Client: The target is a flavodoxin domain-containing protein from Coriobacteriales, possibly just one domain of it, and the binder is an antibody Fv.

Target sequence: MDAAVVYCSQTGSAKTYASWMAEELGCTPEPLDNIETVAANAELVVFVSWFHAASLKGAKRFQAYMAEHPEKRYAVVAVGATPMPCDLWPASEHEEAFRRSFPADQYADLPWVYCRGGFHFERLGTMDKMAMRIYFKMLEGEIKRGNKREQISLDGMRKGFDGCNRAYLEPLLEQLGVRR

Starting design: VH: QVQLTESGPGLVAPSQSLSITCTVSGFSLTSGGVHWVRQPPGKGLEWLVVIFSNGKTQYNSALKSRLSISKDNSKSQVFLKMNSLQTDDTAMYYCARLTSIVYWGQGTTLTVSS VL: DIELTQSPATLSVTPGDSVSLSCRASQSVLHDLHWYQQKSHESPRLLIKYADILLSGIPSRFSGSGSGTDFTLSINSVETEDFGMYFCQQRLEYPKTFGGGTKLEIK

Modelled complex:
């Protein structure tokens, strides 16, 4: 099966997951901007991107490609800073975030997986740093109300973390049937 | 079932070239990459090269000037070539599939000796 | 290139002993660190993937831990079939380097 992996990344985590996904599929990771040439002969196209401002970066560009090539198979790796599903972060929240970019009424059958990435405040651009400072102040308000999740989130983001784990791709690989 | 099988010349004189073949079954070379790894007698494993389904390659930089890899998708074969052999190239040579599921060939021994 | 340093080079033990083998990476490999066992005249056998996930069919006396740069393979109550070579491998980036190995041998 000819496969292509296209990605959007600013902080590097999505590129890391794209590289891992491409290795599993036996190909190389390529920027989304190259999708027309990279995916021309592909039967499966995997989009790897990250949540920015509550939506997956590049999702509209990828959707446009999908609409032009309905005969191909598609999958999405959605990279974010929130933890993998657990008691404090149920999987439904990750799905809700994903569905802002890929509404279920159009993309119910689109395979996808959430993968935790990394966060390092010091590596952000100036505008993103300003936005994150505002967000930190909002979290401090929620912490005063006793919200345990917001305390954990704020502590983690101030300290910085690398949460990437290749194992997080395994459910998608199994769903795609490409593991042999 | 996924299988990889190496075949090669066994014994080669110094300064000559190595050519070894990996024959795969249970997966298509258009859907999976193949790695080469060598192990000198009594020593550790050294990763050499990978060829991907699209024909792109990554080489161990220390050996890149002497290595080349190619494949024939229709024959399910991957070819490793190494030039300017020296006695310290004596090793077991393995081809492998190194994804989340790992498969190794049985290896083929290369001895570089006059 | 990411260098993996394994220690000790040789570990001599009596069956029933518990041991820990170390693998240190020259830079972070996140969780993309894998452990192999190799017995004489055999191909390597994957024991643990992604630092701490034990493969099916591998005895539960084996376990892995660590992330980033420091990793450990532990064997609780070594059995006679466990003697051999142990290698770590990083697969985060090319070249996919291996450690130099630890020989586990009978005392």
């Amino acid at each position: 099966m000819d496969a292509a992996v296209v990605y959007c990344s600013q902080t590097g985590s999505a590129k890391t997951y794209a590289s891992w996904m491409a290795e599993e599929l036996g190909c190389t990771p390529e920027p989304l901007d190259n999708i027309e040439t990279v995916a021309a002969n592909a039967e499966l196209v995997v989009f790897v991107s990250w949540f920015h401002a509550a939506s997956l970066k590049g999702a509209k560009r990828f959707q446009a490609y999908m609409a032009e090539h309905p005969e191909k198979r598609y999958a999405v790796v959605a990279v974010g800073a929130t933890p993998m599903p657990c008691d404090l972060w149920p999987a439904s929240e990750h799905e809700e975030a994903f569905r802002r970019s890929f509404p279920a009424d159009q993309y119910a059958d689109l395979p996808w997986v959430y993968c935790r990435g990394g966060f390092h405040f010091e590596r952000l651009g100036t505008m993103d740093k300003m936005a994150m400072r505002i967000y930190f102040k909002m979290l401090e308000g929620e912490i005063k109300r006793g919200n345990k999740r917001e305390q954990i989130s704020l502590d983690g983001m101030r300290k910085g973390f690398d949460g990437c784990n290749r194992a997080y791709l395994e459910p998608l690989l199994e769903q795609l049937g490409v593991r042999r | 079932q996924v299988q990889l099988t190496e075949s090669g010349p066994g014994l080669v004189a110094p300064s000559q070239s190595l050519s070894i073949t990996c024959t795969v079954s249970g997966f298509s070379l258009t859907s999976g990459g193949v790695h080469w790894v060598r192990q000198p007698p009594g020593k550790g494993l050294e990763w050499l090269v990978v060829i991907f389904s699209n024909g792109k390659t990554q080489y161990n930089s220390a050996l890149k000037s002497r290595l080349s890899i190619s494949k024939d998708n229709s024959k399910s074969q991957v070819f490793l070539k190494m030039n300017s052999l020296q006695t310290d190239d004596t090793a077991m040579y393995y081809c492998a599939r190194l994804t989340s599921i790992v498969y190794w060939g049985q290896g083929t021994t290369l001895t570089v000796s006059s | 290139d990411i260098e993996l340093t394994q220690s000790p080079a040789t570990l001599s033990v009596t069956p029933g002993d518990s041991v820990s083998l170390s693998c240190r990476a020259s830079q972070s490999v996140l969780h993309d660190l894998h452990w192999y066992q190799q017995k004489s005249h055999e191909s390597p056998r994957l024991l643990i993937k992604y630092a701490d996930i034990l493969l099916s069919g591998i005895p539960s006396r084996f376990s892995g831990s660590g992330s980033g740069t420091d990793f450990t393979l532990s064997i609780n109550s070594v059995e006679t079939e466990d003697f051999g070579m142990y290698f770590c491998q990083q697969r985060l980036e090319y070249p996919k380097t291996f450690g130099g190995g630890t020989k586990l041998e009978i005392k």

Where does the antibody sit?

Consultant: Every structure and outcome here is computed rather than measured. The site includes helical residues W20, E23, E24, R166 and E170, the loop from G26 to E30, and both ends of the chain, at M1, R179 and R180. Target residues have no prefix, while H: and L: mark the antibody's heavy and light chains, each numbered sequentially. The heavy chain covers M1, E24, the loop and the C-terminal arginines, and the light chain covers W20, E23, R166 and E170.

Client: The first round applies H:S31->R/L:L92->I to the starting design. Is binding tightened or loosened?

Consultant: Loosened, by the look of the prediction. H:S31 in CDR-H1 rests against M1, and L:L92 in CDR-L3 against W20. With a long cation at one position and a beta-branched side chain at the other, the antibody has no reliable placement. Either mutation could be responsible, and the starting design remains the running best.

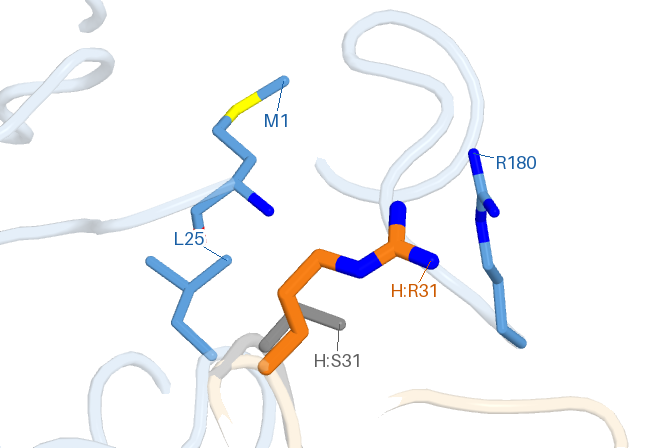
H:S31->R near target M1, L25 and R180, with the old side chain gray, the new one orange and target residues blue. In every panel, a dashed line is a polar contact in that particular model; some don't hold up in repeat predictions, and the text doesn't count them.

Client: Evaluate the effect of H:G33->L/H:I101->D/L:Y50->M on affinity.

Consultant: Predicted affinity increases. In CDR-H1, H:G33 only grazes G26, whereas leucine lies against both G26 and E23. In CDR-H3, aspartate turns a nonpolar contact with R179 into a salt bridge. In CDR-L2, methionine keeps the tyrosine's contact with R166 but gives up A167 and the hydrogen bond to E170. Framework residue L:K49 also loses both its salt bridge to E170 and its unfavorable closeness to R179. Added packing and charge pairing plausibly outweigh the losses, though no mutation can be credited alone. All three enter the running best.

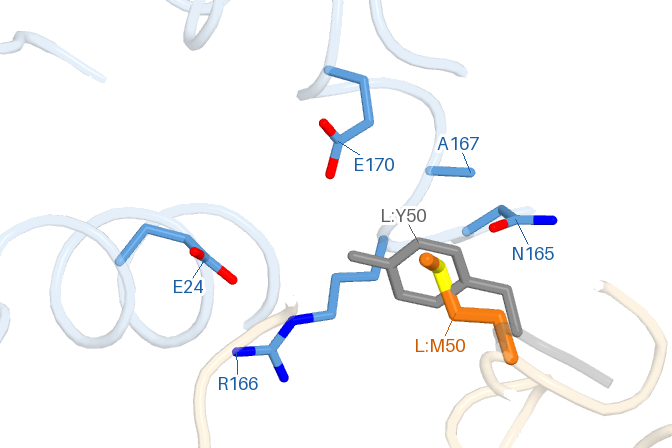
L:Y50->M with target R166, A167 and E170.

Client: Does H:L33->N/H:F52->H disrupt association with the target?

Consultant: Yes, severely, as the model no longer finds a convincing complex. H:L33 covers E23 and G26, while H:F52 in CDR-H2 lies along G26, C27 and T28. Both replacements are more polar, which probably weakens the packing over this loop. The running best stands.

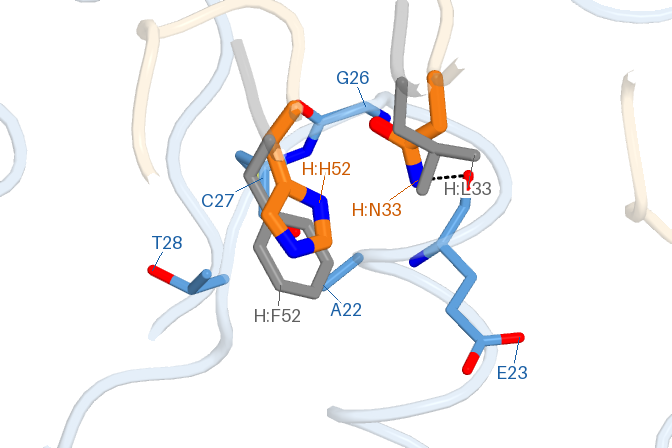
H:L33->N/H:F52->H with target E23, G26, C27 and T28.

Client: With H:F52->M/H:R97->K, is binding tightened or loosened?

Consultant: Greatly loosened, the prediction suggests, and the docking becomes uncertain. Methionine is hydrophobic but lacks the flat ring that H:F52 lays along the loop. H:R97 in CDR-H3 only brushes E24, although it might help shape its own loop in ways lysine cannot. The two effects can't be separated, and neither mutation is kept.

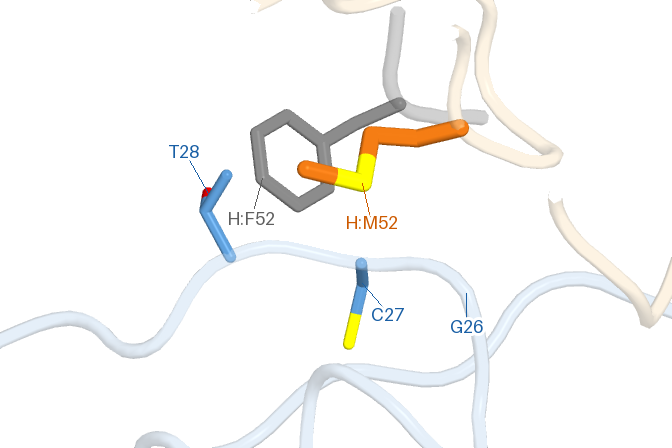
H:F52->M with target G26, C27 and T28.

Client: How would you evaluate the effect of L:L92->Y on affinity?

Consultant: Predicted affinity falls sharply, with no dependable binding mode left. This is a lone mutation, so the loss belongs to the position facing W20. Tyrosine can stack with tryptophan in principle, but here the leucine's size and shape appear to fit better. Leucine stays.

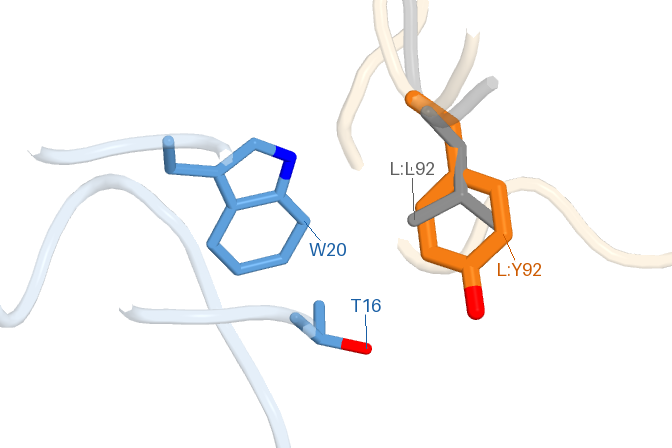
L:L92->Y with target T16 and W20.

Client: Does H:S31->K disrupt the association?

Consultant: Yes, it is predicted to disrupt it badly. Serine's contact with M1 gives way to a complex the model cannot place with confidence. A long, positive side chain may be hard to accommodate beside the target's N-terminus, which would also fit the arginine result in the first round. Serine stays.

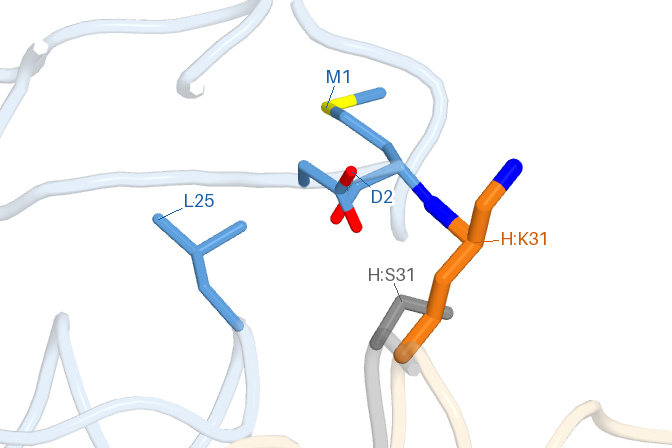
H:S31->K with target M1, D2 and L25.

Client: Is binding tightened or loosened with L:L55->E?

Consultant: Tightened, going by the prediction. Neither leucine nor glutamate at this CDR-L2 position makes a steady contact with the target in this round, so the contacts don't explain the gain. Longer-range attraction to the target's arginines is one possibility. The mutation joins the running best.

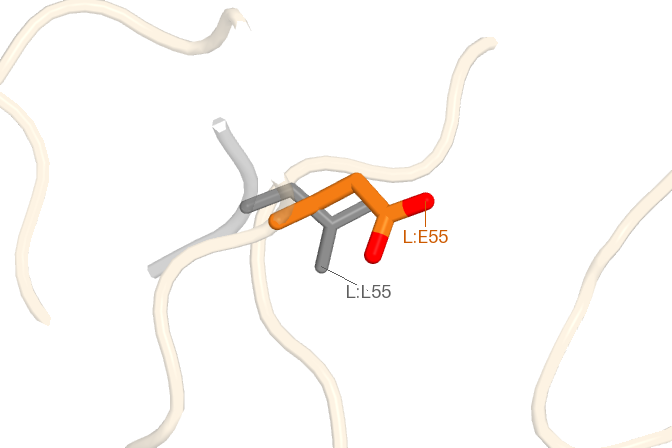
L:L55->E, with no target residue close enough to be drawn.

Client: Evaluate H:S53->N/H:Y103->N/L:L30->N for its effect on affinity.

Consultant: Computed affinity drops steeply, and no trustworthy arrangement emerges. In the running best, H:S53 in CDR-H2 hydrogen-bonds to the backbone of G26, including a link from its own backbone. L:L30 in CDR-L1 nestles against W20, D162 and C164, while H:Y103 in CDR-H3 only skims R180. Asparagine could crowd the first position and remove nonpolar contact at the second, but the blame can't be assigned. The set is discarded.

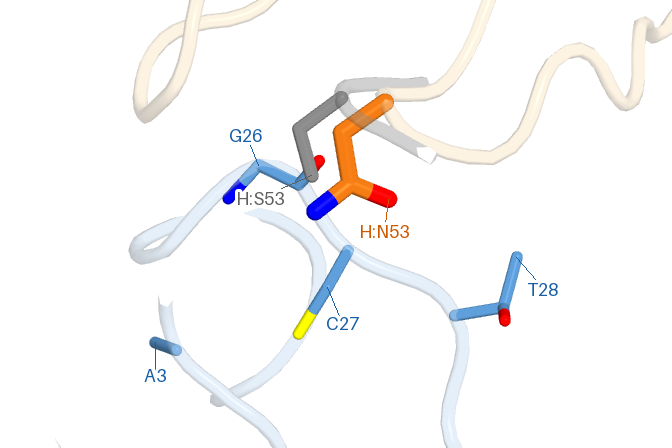
H:S53->N with target G26, C27 and T28.

Client: Is the association disrupted by H:S31->H?

Consultant: Yes, heavily, according to the model, which cannot settle on a complex. In the running best, H:S31 both touches M1 and hydrogen-bonds to its backbone. Histidine is mostly neutral yet fares poorly, as lysine does, so bulk or the missing hydroxyl is a likelier common cause than charge alone. Serine is retained.

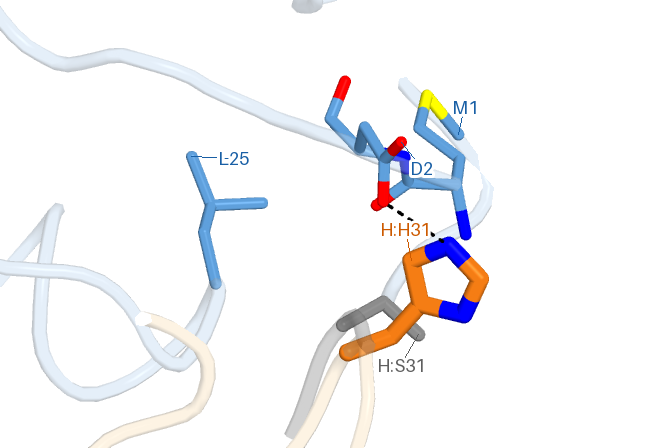
H:S31->H with target M1, D2 and L25.

Client: With H:S53->V/H:T99->H, is binding tightened or loosened?

Consultant: Much loosened in the prediction, with the antibody's position left in doubt. Valine has no hydroxyl to offer the G26 backbone, and its branching could hinder the close approach of the two chains. In CDR-H3, histidine puts a larger ring where H:T99 fits against E24. Either may matter, and both are dropped.

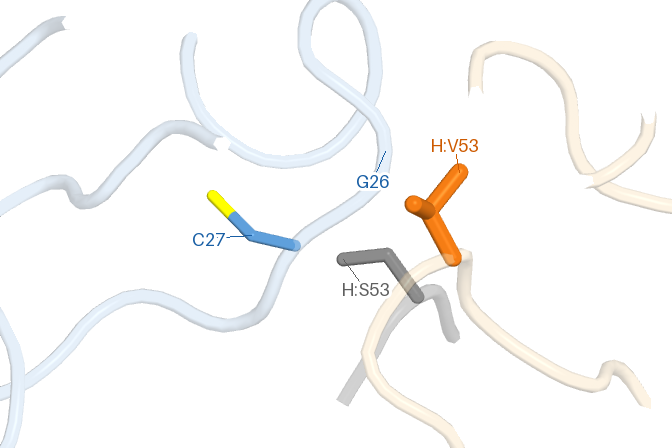
H:S53->V with target G26 and C27.

Client: Evaluate what H:L33->G/L:R91->D does to affinity.

Consultant: Expected affinity decreases greatly, and no credible docking remains. L:R91 in CDR-L3 sits near the like-charged R166, so aspartate looks attractive on paper, but it could also be repelled by the nearby E23. Meanwhile, glycine removes the leucine's packing against E23 and G26. The starting design docks with that glycine, so its return may not be the whole explanation. The running best is unchanged.

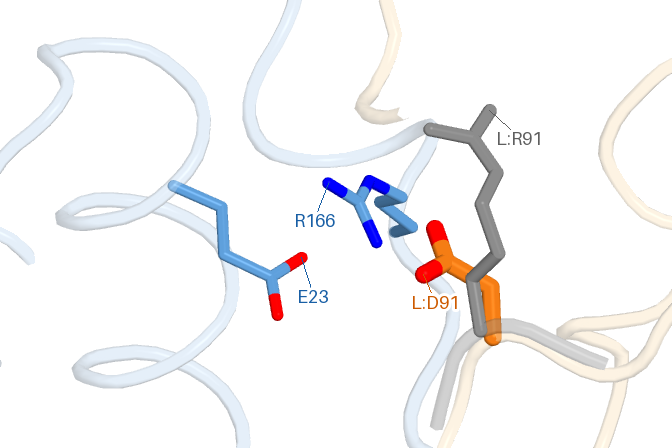
L:R91->D laid onto the earlier design's pose, with target E23 and R166.

Client: Does H:S100->D/H:Y103->F/L:H31->D disrupt the association?

Consultant: Yes, the predicted disruption is large, and the binding mode is unresolved. H:S100 in CDR-H3 hydrogen-bonds with E24, E170 and R179, so aspartate would bring a negative charge up against the glutamates. That is a plausible cause, but it isn't isolated. L:H31 in CDR-L1 also gives up the ring that touches N165, and H:Y103 loses its hydroxyl near R180. None is carried forward.

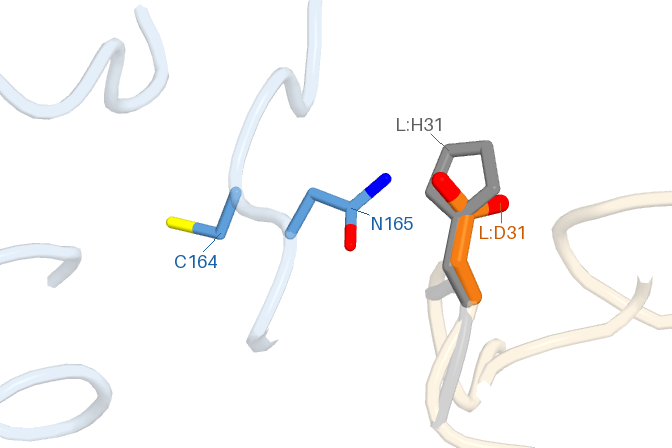
L:H31->D laid onto the earlier design's pose, with target C164 and N165.

Client: Does L:R91->D/L:L92->D tighten binding or loosen it?

Consultant: It appears to loosen it greatly, leaving no well-defined predicted complex. Aspartate at L:92 replaces the hydrophobic partner of W20 with a charge, and the adjacent acids may repel each other and E23. Any benefit from reversing the charge near R166 is not evident. The pair is set aside.

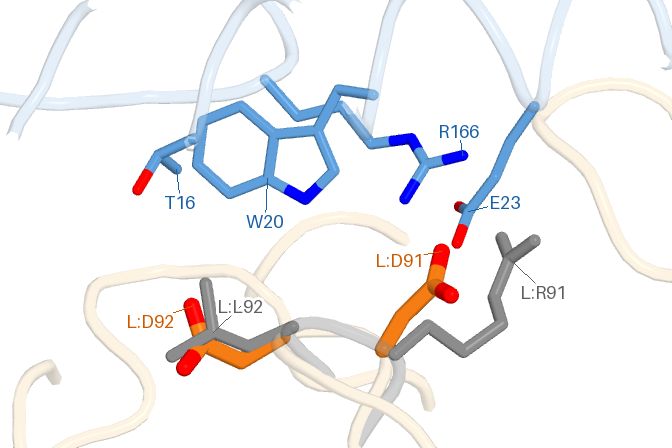
L:R91->D/L:L92->D laid onto the earlier design's pose, with target W20, E23 and R166.

Client: Evaluate the effect of H:G32->M/L:R91->M on affinity.

Consultant: Predicted affinity increases greatly. H:G32 in CDR-H1 scarcely reaches G26, whereas methionine settles against it. At L:91, methionine removes the positive charge beside R166 without adding a negative one near E23, and its backbone hydrogen-bonds to R166. Elsewhere, the H:D101 salt bridge to R179, which had lapsed, returns, and H:Y103 now rests against R180. Better filling and less repulsion probably both help, though their shares are unknown. Both mutations enter the running best.

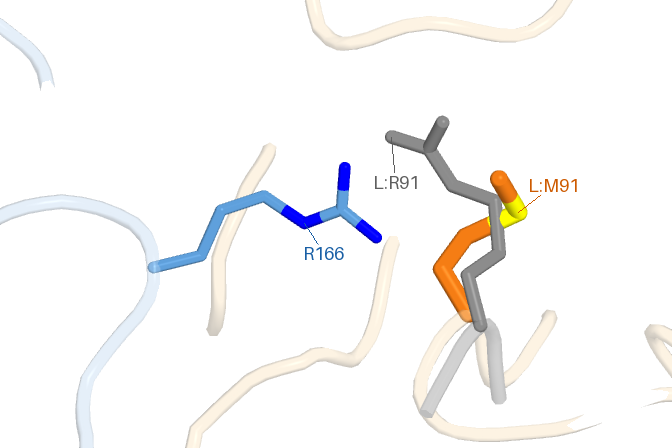
L:R91->M with target R166.

Client: Does H:S31->R/H:Y103->G/L:K96->G disrupt the association?

Consultant: Yes, predicted binding is far weaker, and the antibody docks differently. H:R31 leaves M1 for salt bridges with E24 and E170 and a backbone hydrogen bond to R166, whose like charge is now close by. Glycine at H:103 loses the tyrosine's packing and hydrogen bond with R180, and glycine at L:96 in CDR-L3 loses the salt bridge to E23. The new contacts apparently don't make up for the old arrangement, so the running best stands.

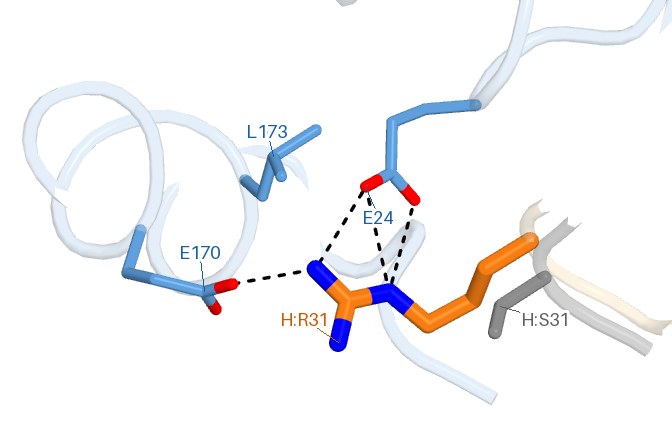
H:S31->R with the old binder laid onto the new pose, showing target E24, E170 and L173.

Client: Which design is best overall?

Consultant: The one carrying H:G32->M/H:G33->L/H:I101->D/L:Y50->M/L:L55->E/L:R91->M. It is predicted to bind far better than the start, with a confidently modelled interface. In that complex, H:D101 pairs with both R179 and R180, and L:E55 also forms a salt bridge with R180.

Final design: VH: QVQLTESGPGLVAPSQSLSITCTVSGFSLTSMLVHWVRQPPGKGLEWLVVIFSNGKTQYNSALKSRLSISKDNSKSQVFLKMNSLQTDDTAMYYCARLTSDVYWGQGTTLTVSS VL: DIELTQSPATLSVTPGDSVSLSCRASQSVLHDLHWYQQKSHESPRLLIKMADILESGIPSRFSGSGSGTDFTLSINSVETEDFGMYFCQQMLEYPKTFGGGTKLEIK

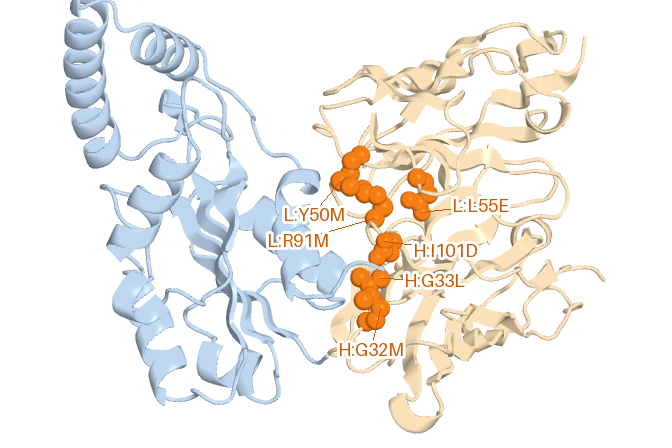
The whole final complex, with the target pale blue, the binder pale orange and the side chains that differ from the start as orange spheres.

Client: So what does this target want from a binder?

Consultant: The predictions favor close, mostly nonpolar cover over the G26 to T28 loop, from H:M32, H:L33 and H:F52. They favor small hydroxyl side chains where the fit seems tight: H:S31 at M1, H:S53 at the G26 backbone, and H:T99 and H:S100 at E24. Beside W20, they favor leucines at L:30 and L:92.

For the charged patches, the best model places acids by the arginines, with H:D101 and L:E55 at R179 and R180, and L:D32 at R166 and W20. H:Y103 adds contact with R180, lysines L:K96 and H:K56 pair with E23 and E30, and neutral methionines at L:50 and L:91 flank R166.

The clearest things to avoid are bulky replacements for H:S31 and tyrosine at L:92, since lone mutations show those losses. With less certainty, because the mutations come in groups, the predictions also disfavor polar replacements for the packing residues, larger side chains at H:53, and aspartate at H:100, L:91 or L:92.